Side-chain replacements in a minibinder against an Lrp/AsnC family regulator

The target was an Lrp/AsnC family transcriptional regulator from a Bacillota bacterium.

Target sequence: MGLRAYFLLKVKSETGRDDLRNGVLELEEIPDVDYVEPVAGAFDLVVMTETPSSLEEITAKIAGLPWVDNFTTLRVVDLFDRQTPYPGEGA

Starting binder sequence: HRYLLMLPVRIGGNEYTLPVPYEGAASVLPRMRELARRPIEVPADADDAAIERILDRLAAEIPGFDDHIRAQKRRILRRKVAAQ

Modelled complex:
């Protein structure tokens, strides 16, 4: 199991709908990105990532996208060490 | 409404949690829980046919699993297998 992180992206204000759609497709081609959700509110995109050992490379890739204004990184933490959260359940 | 299933997958002995969007009312949650109860096993040397069989299962069991989602998850699974 690798490092799970969420990148909360704000896109540049001049980004139109077609440019945003293309940006989503660009993100989806990044190997460690496994889900992209366009959202409304404080951020424009939620980008879910899973990397083998460090966030340095994926962070640099996202920071290098010229259509991204800024982003906040949330590293997923494991507060519980579990495969079966309850006795008798398989997940 | 739309939710996100965090589906456990085991690829060549390595754990991966695959995000899959799904649709439904709360009444679909027990089925999604059962689907996620055990990791889906993917052989380290899975070929395209094996990956398509997994995707066929997901399409049958997950409401809203359309062609766009299928294509994205195919790419991810192919990539994870190739990294083995």
């Amino acid at each position: 199991m690798g490092l799970r992180a969420y990148f909360l992206l704000k896109v540049k204000s001049e980004t139109g709908r077609d440019d945003l759609r293309n940006g989503v497709l660009e993100l989806e081609e990044i190997p460690d990105v496994d889900y992209v959700e366009p959202v409304a509110g404080a951020f424009d995109l939620v980008v879910m990532t899973e990397t083998p050992s460090s966030l340095e490379e994926i962070t640099a890739k996202i920071a290098g996208l010229p259509w991204v204004d800024n982003f906040t990184t949330l590293r997923v933490v494991d507060l519980f060490d579990r495969q079966t959260p309850y006795p008798g359940e398989g997940a | 409404h739309r939710y996100l299933l965090m589906l456990p997958v085991r690829i060549g002995g390595n754990e991966y949690t695959l995000p899959v969007p799904y649709e439904g009312a709360a009444s679909v949650l027990p089925r999604m829980r059962e689907l996620a109860r055990r990791p889906i096993e993917v052989p380290a040397d899975a070929d395209d046919a094996a990956i398509e069989r997994i995707l066929d299962r997901l399409a049958a069991e997950i409401p809203g699993f359309d062609d766009h989602i299928r294509a994205q998850k195919r790419r991810i699974l192919r990539r994870k297998v190739a990294a083995q």

All structures and outcomes described here are computed predictions, and none has been checked by experiment.

Trial 1 introduced I76V/K80I into the starting binder, the initial reference, and predicted affinity decreased. In the binder's third helix, Ile76 had rested against target Asp34, and Lys80 had formed a salt bridge with target Glu50. The variant could not be placed reliably on the target. Removing a positive charge beside an acidic residue is a plausible cause, although the replacements were not separated.

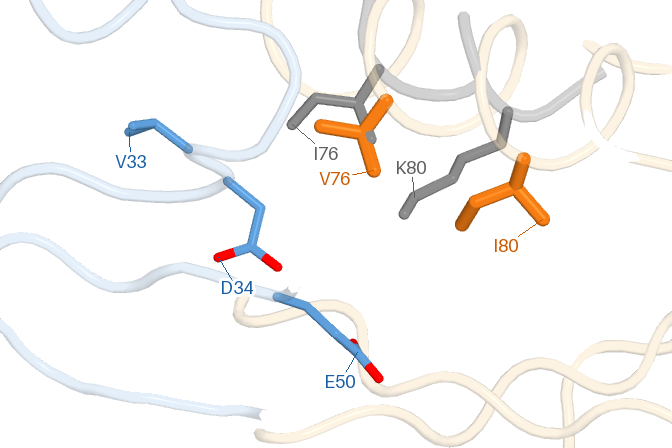
I76V/K80I near target Val33, Asp34 and Glu50, with old side chains in gray, new ones in orange and target residues in blue. The close-ups each come from a single predicted structure, whose polar contacts are dashed; the discussion ignores those that don't recur across predictions.

In trial 2, I11V/Q72K ranked about level with the reference and was not kept. Binder position 11, in the first strand, had no persistent target contact with either side chain. In the third helix, Lys72 preserved the packing of Gln72 against target Glu28 and added a salt bridge to it, without a net benefit for the pair.

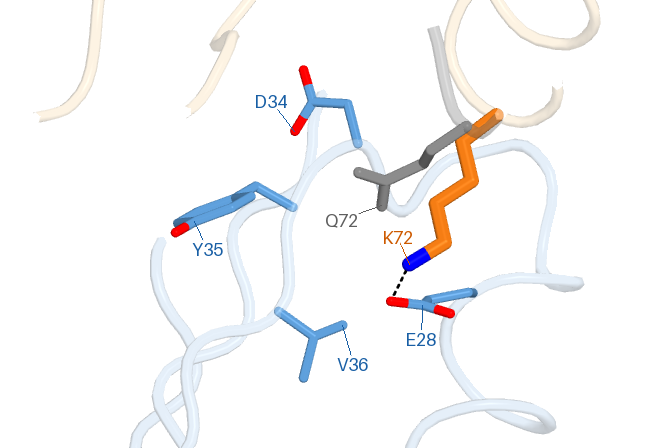
Q72K with target Glu28, Asp34, Tyr35 and Val36.

Trial 3 tested P21L, which was predicted to bind worse. Pro21, in the binder's second strand, had lain against the ring of target Tyr35, whereas the leucine variant had no well-defined binding mode. The larger, branched side chain may have fitted this spot poorly.

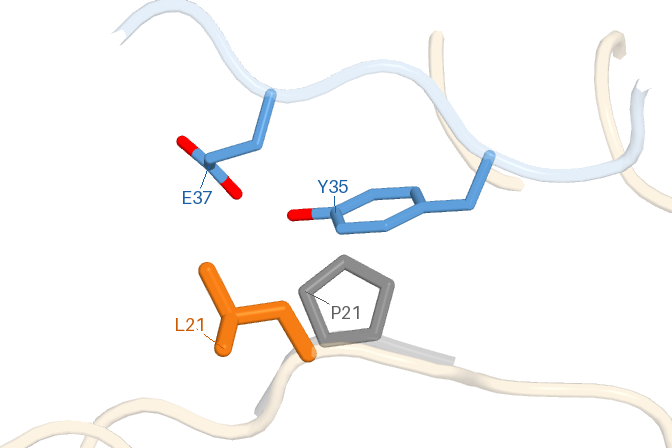
P21L, laid onto the reference pose, beside target Tyr35 and Glu37.

Y16S/I76H ranked lower in trial 4. Tyr16, in the binder's second strand, had hydrogen-bonded to target Asp34 and leaned on Glu50, while binder Ile76 also touched Asp34. Serine has far less reach than tyrosine, and histidine is more polar than isoleucine. Either change could explain why the variant's placement became uncertain.

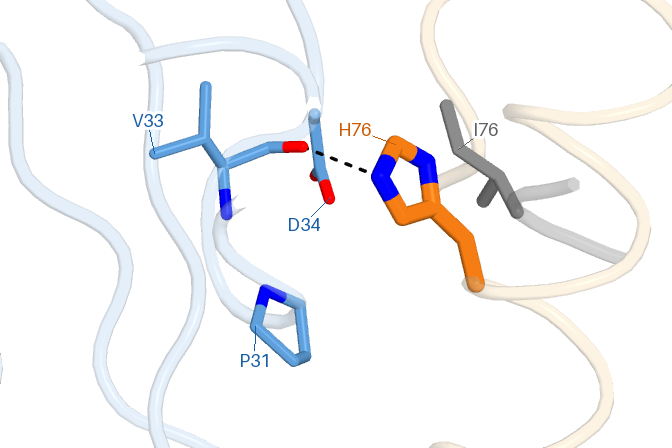
I76H among target Pro31, Val33 and Asp34.

With L4Y/R37M, in trial 5, predicted affinity decreased. Leu4, in the binder's first strand, had made a nonpolar contact with target Tyr35, while Arg37, in its first helix, had no lasting contact. No dependable complex emerged. Crowding by the new aromatic ring is possible, but an effect of Met37 could not be excluded.

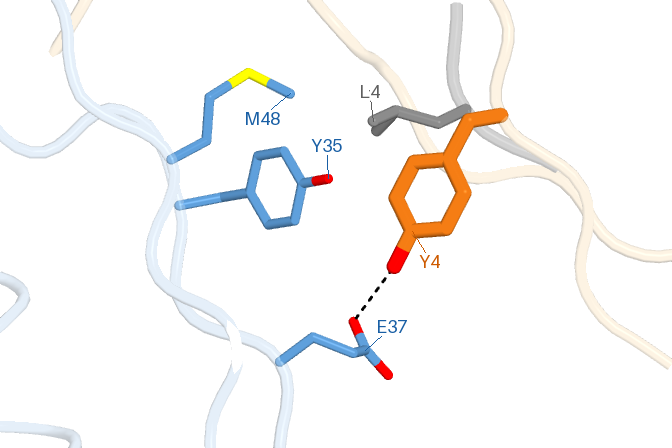
L4Y next to target Tyr35, Glu37 and Met48.

Trial 6 combined L4I/P19K, and the variant was predicted to bind worse. Binder Pro19, in the second strand, had sat against target Asp34, Tyr35 and Met48, with binder Leu4 also against Tyr35. The binding mode became unclear. A long, charged lysine may have suited this partly nonpolar patch badly despite the nearby aspartate, though the altered branching at position 4 could also have mattered.

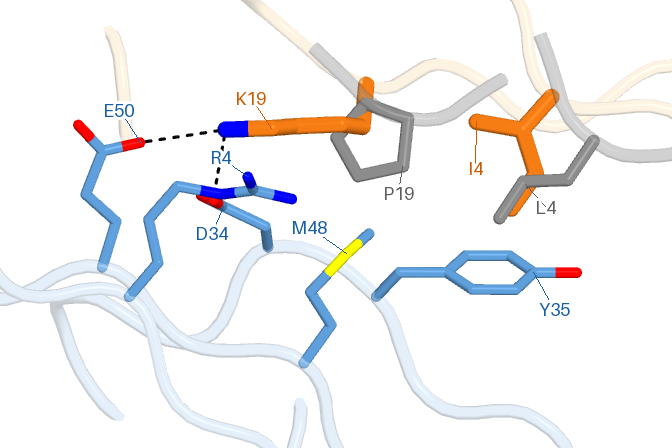
L4I/P19K with target Arg4, Asp34, Tyr35, Met48 and Glu50.

In trial 7, R37L/R75M left predicted affinity essentially unchanged, so the starting binder remained the reference. Binder Leu37 reached target Pro87. In the third helix, Met75 traded the salt bridge between Arg75 and target Glu29 for packing against Glu29 and Pro31. The binder shifted, its Gln72 gaining a hydrogen bond to the backbone of target Val33 and its Tyr16 losing the one to Asp34. These gains and losses may have offset each other.

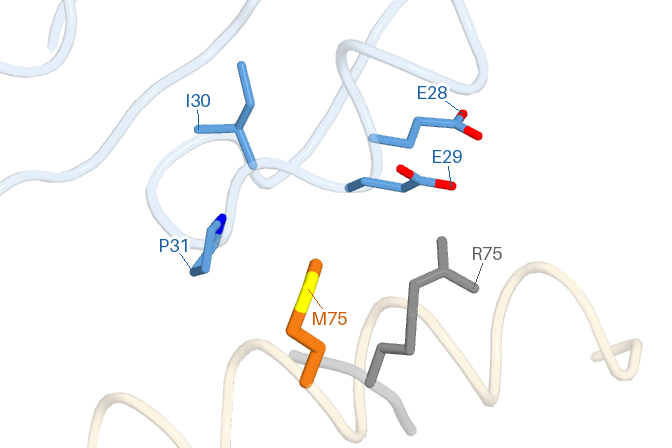
R75M alongside target Glu28, Glu29, Ile30 and Pro31.

Trial 8 tested P19T, which was predicted to bind better and became the reference. Binder Thr19 kept the contact with target Tyr35, gave up that with Met48, and hydrogen-bonded to Asp34 through both backbone and side chain. Unlike proline, threonine has a backbone NH and a hydroxyl to offer, which probably explains the gain, and it is much more compact than lysine.

The binder also moved. Its Tyr16 and Thr17 settled against target Gly2 and Arg4, respectively, and its Gln72 bonded to the backbone of target Val33. Binder Met6 left target Met48, and the hydrogen bonds from binder Tyr16 to Asp34 and from the binder's Thr17 backbone to Arg4 were lost.

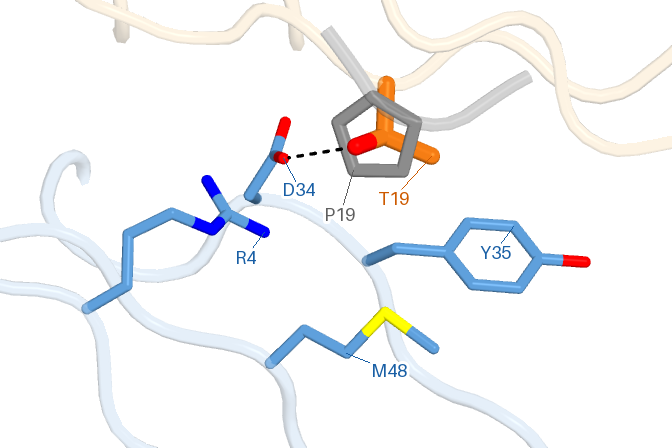
P19T with target Arg4, Asp34, Tyr35 and Met48.

Predicted affinity increased with I76V/A83V in trial 9, and both third-helix replacements were carried forward. Binder Ile76 had pressed on target Pro31 and Asp34, while the shorter valine only grazed these and Val33. At binder position 83, valine turned alanine's marginal contact with target Pro52 into firmer nonpolar packing, a possible source of the gain. Binder Thr17 also regained its backbone hydrogen bond to target Arg4. That I76V was tolerated here pointed toward K80I as the liability in trial 1, though the background differed.

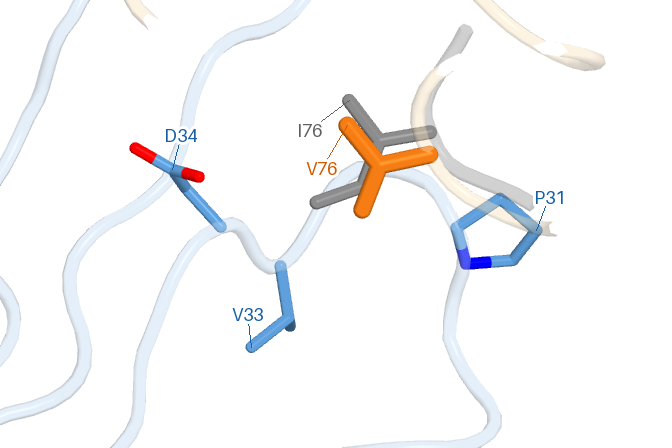
I76V near target Pro31, Val33 and Asp34.

Y3F made no appreciable difference to the ranking in trial 10 and was not adopted. Tyr3, in the binder's first strand, had touched the target's terminal Ala91, and phenylalanine held no consistent contact. Neither the hydroxyl nor that contact appeared important.

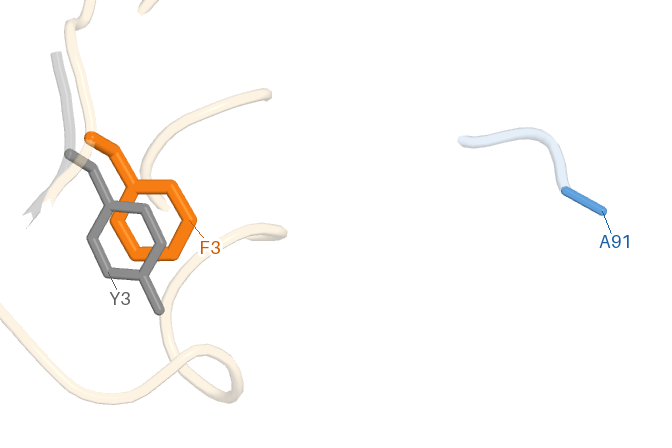
Y3F and target Ala91.

In trial 11, Q72R/R79T was predicted to bind far worse, and the variant had no reliable position on the target. Binder Gln72 had lain against target Glu28 and bonded to the Val33 backbone. Arg79, further along the same helix, had covered target Pro31 and formed a salt bridge with Asp32. Threonine lacks the length and charge for that role, and arginine may not have reproduced glutamine's hydrogen bond, so either could have been responsible.

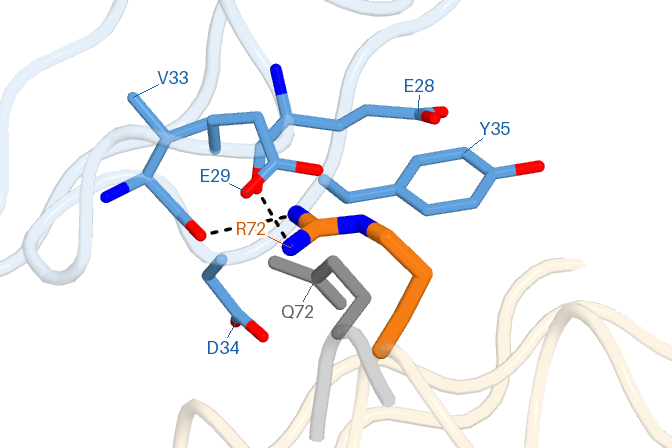
Q72R with target Glu28, Glu29, Val33, Asp34 and Tyr35.

Trial 12 introduced P21D, which ranked about the same and was set aside. Binder Asp21 stayed against target Tyr35 as proline had, although binder Thr17 lost its backbone hydrogen bond to target Arg4. Together with P21L, this suggested that compactness mattered more than hydrophobicity at this position.

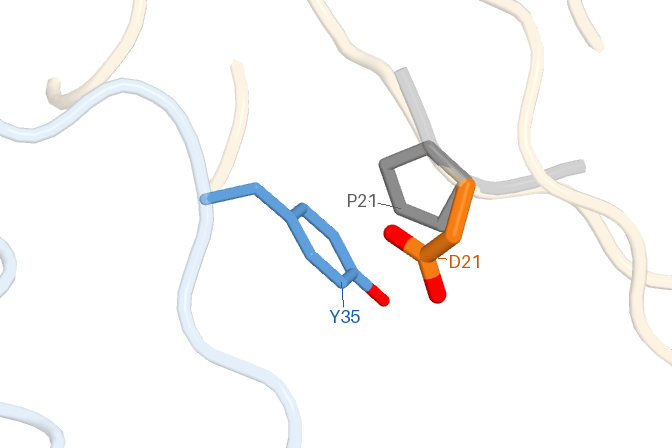
P21D beside target Tyr35.

Predicted affinity decreased sharply with Y3D/Q72V in trial 13, and no convincing complex was obtained. Valine's side chain cannot make the hydrogen bond that binder Gln72 had made to the target's Val33 backbone, and is shorter for reaching Glu28. Binder Tyr3's contact with target Ala91 had seemed dispensable, but aspartate could have destabilized the binder's strand, so the cause remained ambiguous.

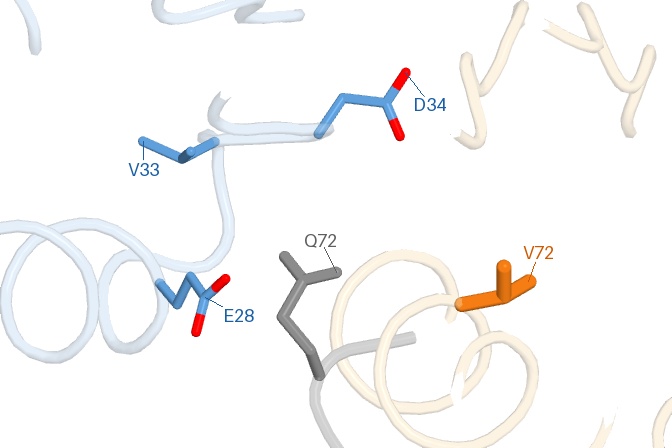
Q72V, laid onto the reference pose, near target Glu28, Val33 and Asp34.

Trial 14 brought in E15T/L18V, which ranked higher and became the reference. Both positions lie in the binder's second strand. Glu15 had brushed target Met1, Gly2 and Gln83, and Thr15 brushed only Met1. Position 18 touched target Asp34 lightly before and after. These contacts did not explain the gain, which may have reflected the preference of threonine and valine for strands or the removal of a negative charge near an acidic target.

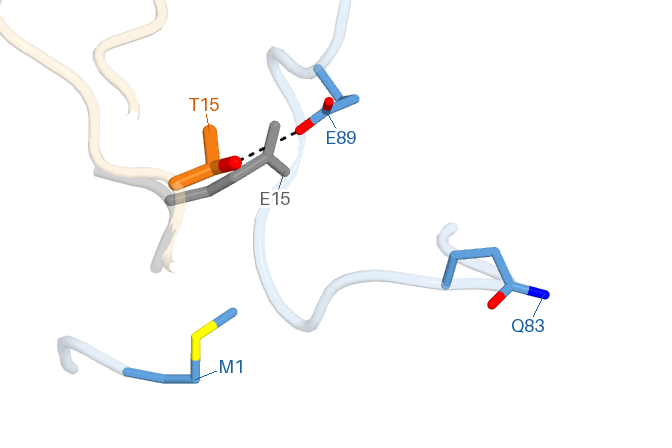
E15T with target Met1, Gln83 and Glu89.

In trial 15, R37I/E61L was predicted to bind far better, and the pair was carried forward. Binder Ile37 made slight contact with target Pro85, where arginine had no stable partner, and position 61, in the binder's second helix, still had no persistent target contact. The clearer change was that the binder's loop residues Arg38 and Pro39 now lay against target Tyr86. The replacements may have helped position that loop, but neither was tested alone. Methionine and leucine at position 37 had brought no gain in other pairings, so hydrophobicity there was not a sufficient explanation.

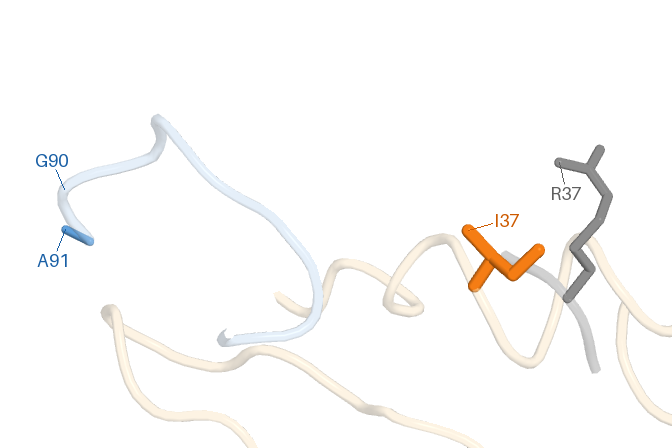
R37I with target Gly90 and Ala91.

T19K/R79M ranked far lower in trial 16, with the binder's placement unresolved. Lysine removed the hydroxyl with which binder Thr19 had bonded to target Asp34 and added length beside Tyr35. Binder Arg79 had spanned target Pro31 and Pro52 while pairing with Asp32, a salt bridge that methionine cannot form. Both positions had featured in earlier losses, again in pairs, so their shares were unknown.

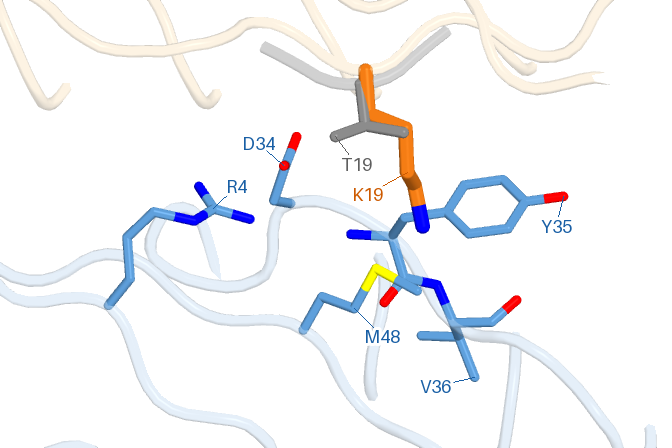
T19K, laid onto the reference pose, among target Arg4, Asp34, Tyr35, Val36 and Met48.

Trial 17 tested G13L, and predicted affinity decreased greatly. Binder Gly13 had no regular target contact, so no lost interaction explained the variant's uncertain docking. It sits in the loop between the binder's first and second strands, where the turn may require backbone angles that glycine adopts easily and leucine does not.

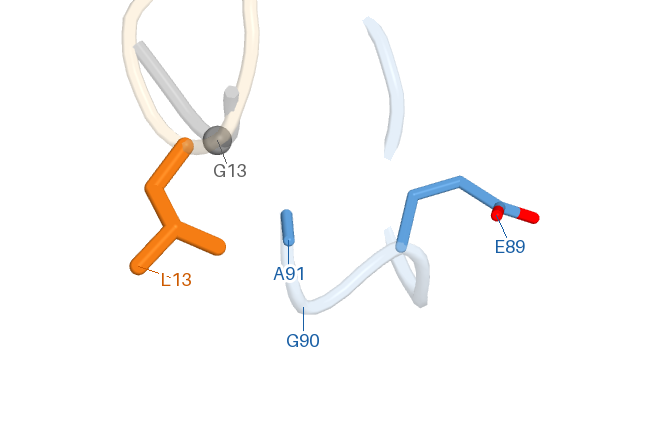
G13L, laid onto the reference pose, with target Glu89, Gly90 and Ala91.

With P39L, in trial 18, predicted affinity held about steady, and the reference was unchanged. Leucine in this binder loop did not maintain proline's contact with target Tyr86. That contact was therefore unlikely to be the main source of the gain in trial 15.

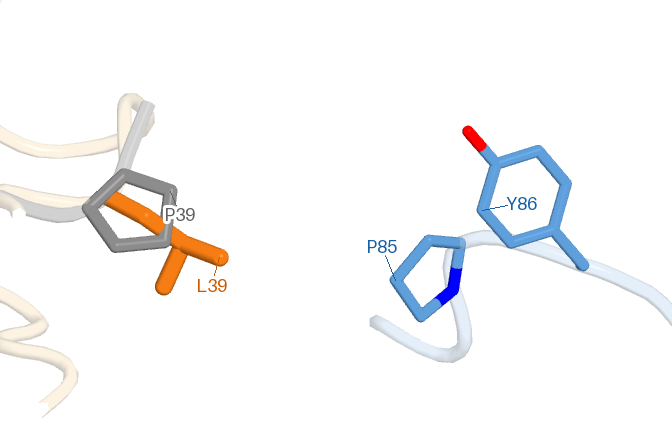
P39L near target Pro85 and Tyr86.

In trial 19, R10M/Q72L was predicted to bind much worse and was not kept. Arg10, in the binder's first strand, had only skimmed target Tyr86, whereas binder Gln72 had engaged Glu28 and the Val33 backbone. The variant had no trustworthy binding mode. Leucine's lack of a side-chain hydrogen-bond donor seemed the likelier cause, although the lost charge at position 10 may have contributed.

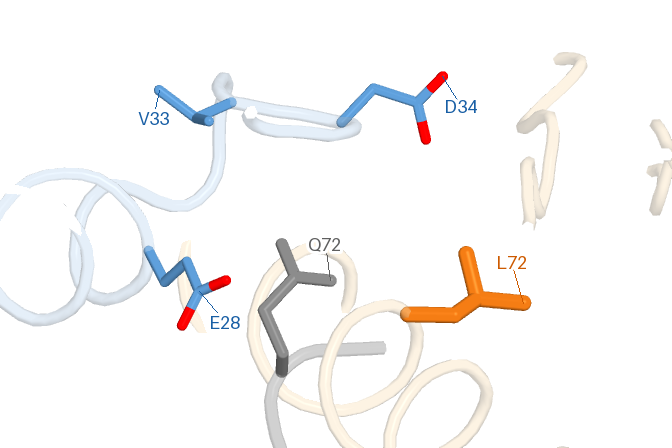
Q72L, laid onto the reference pose, with target Glu28, Val33 and Asp34.

The best design was the reference established in trial 15, carrying E15T/L18V/P19T/R37I/E61L/I76V/A83V. It was predicted to bind far better than the starting binder, with a confidently modelled interface.

Final binder sequence: HRYLLMLPVRIGGNTYTVTVPYEGAASVLPRMRELAIRPIEVPADADDAAIERILDRLAALIPGFDDHIRAQKRRVLRRKVAVQ

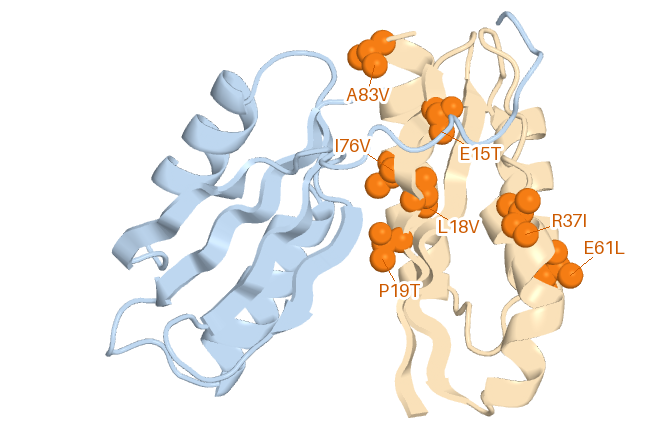
The final complex, with the target in pale blue, the binder in pale orange and side chains that differ from the start as orange spheres.

The predictions favored a binder that engaged target Asp34 and Tyr35 with its strands. Thr19, the only replacement to help on its own, supplied a compact side chain and hydrogen bonds to Asp34. Binder Leu4 and a small residue at position 21 lay against Tyr35, while binder Arg2 bonded to Tyr35 and paired with target Glu37. Binder Tyr16 and Thr17 extended the interface to target Gly2, Arg4 and Glu50.

Along the binder's third helix, the favored design met the target's acidic surface with polar and basic side chains: His68 and Gln72 at target Glu28, Lys73 at Asp34, Arg75 at Glu29, Arg79 at Asp32 and Lys80 at Glu50. Gln72 also bonded to the target's Val33 backbone. At the margins, binder Val83 provided nonpolar cover for target Pro52, and binder Arg38 stacked against and hydrogen-bonded to target Tyr86.

The predictions argued against leucine at binder positions 13 and 21. Less directly, since these replacements came in pairs, they disfavored changing Leu4, shortening Tyr16, placing lysine at 19, putting valine, leucine or arginine at 72, and removing the positive charge at 79 or 80.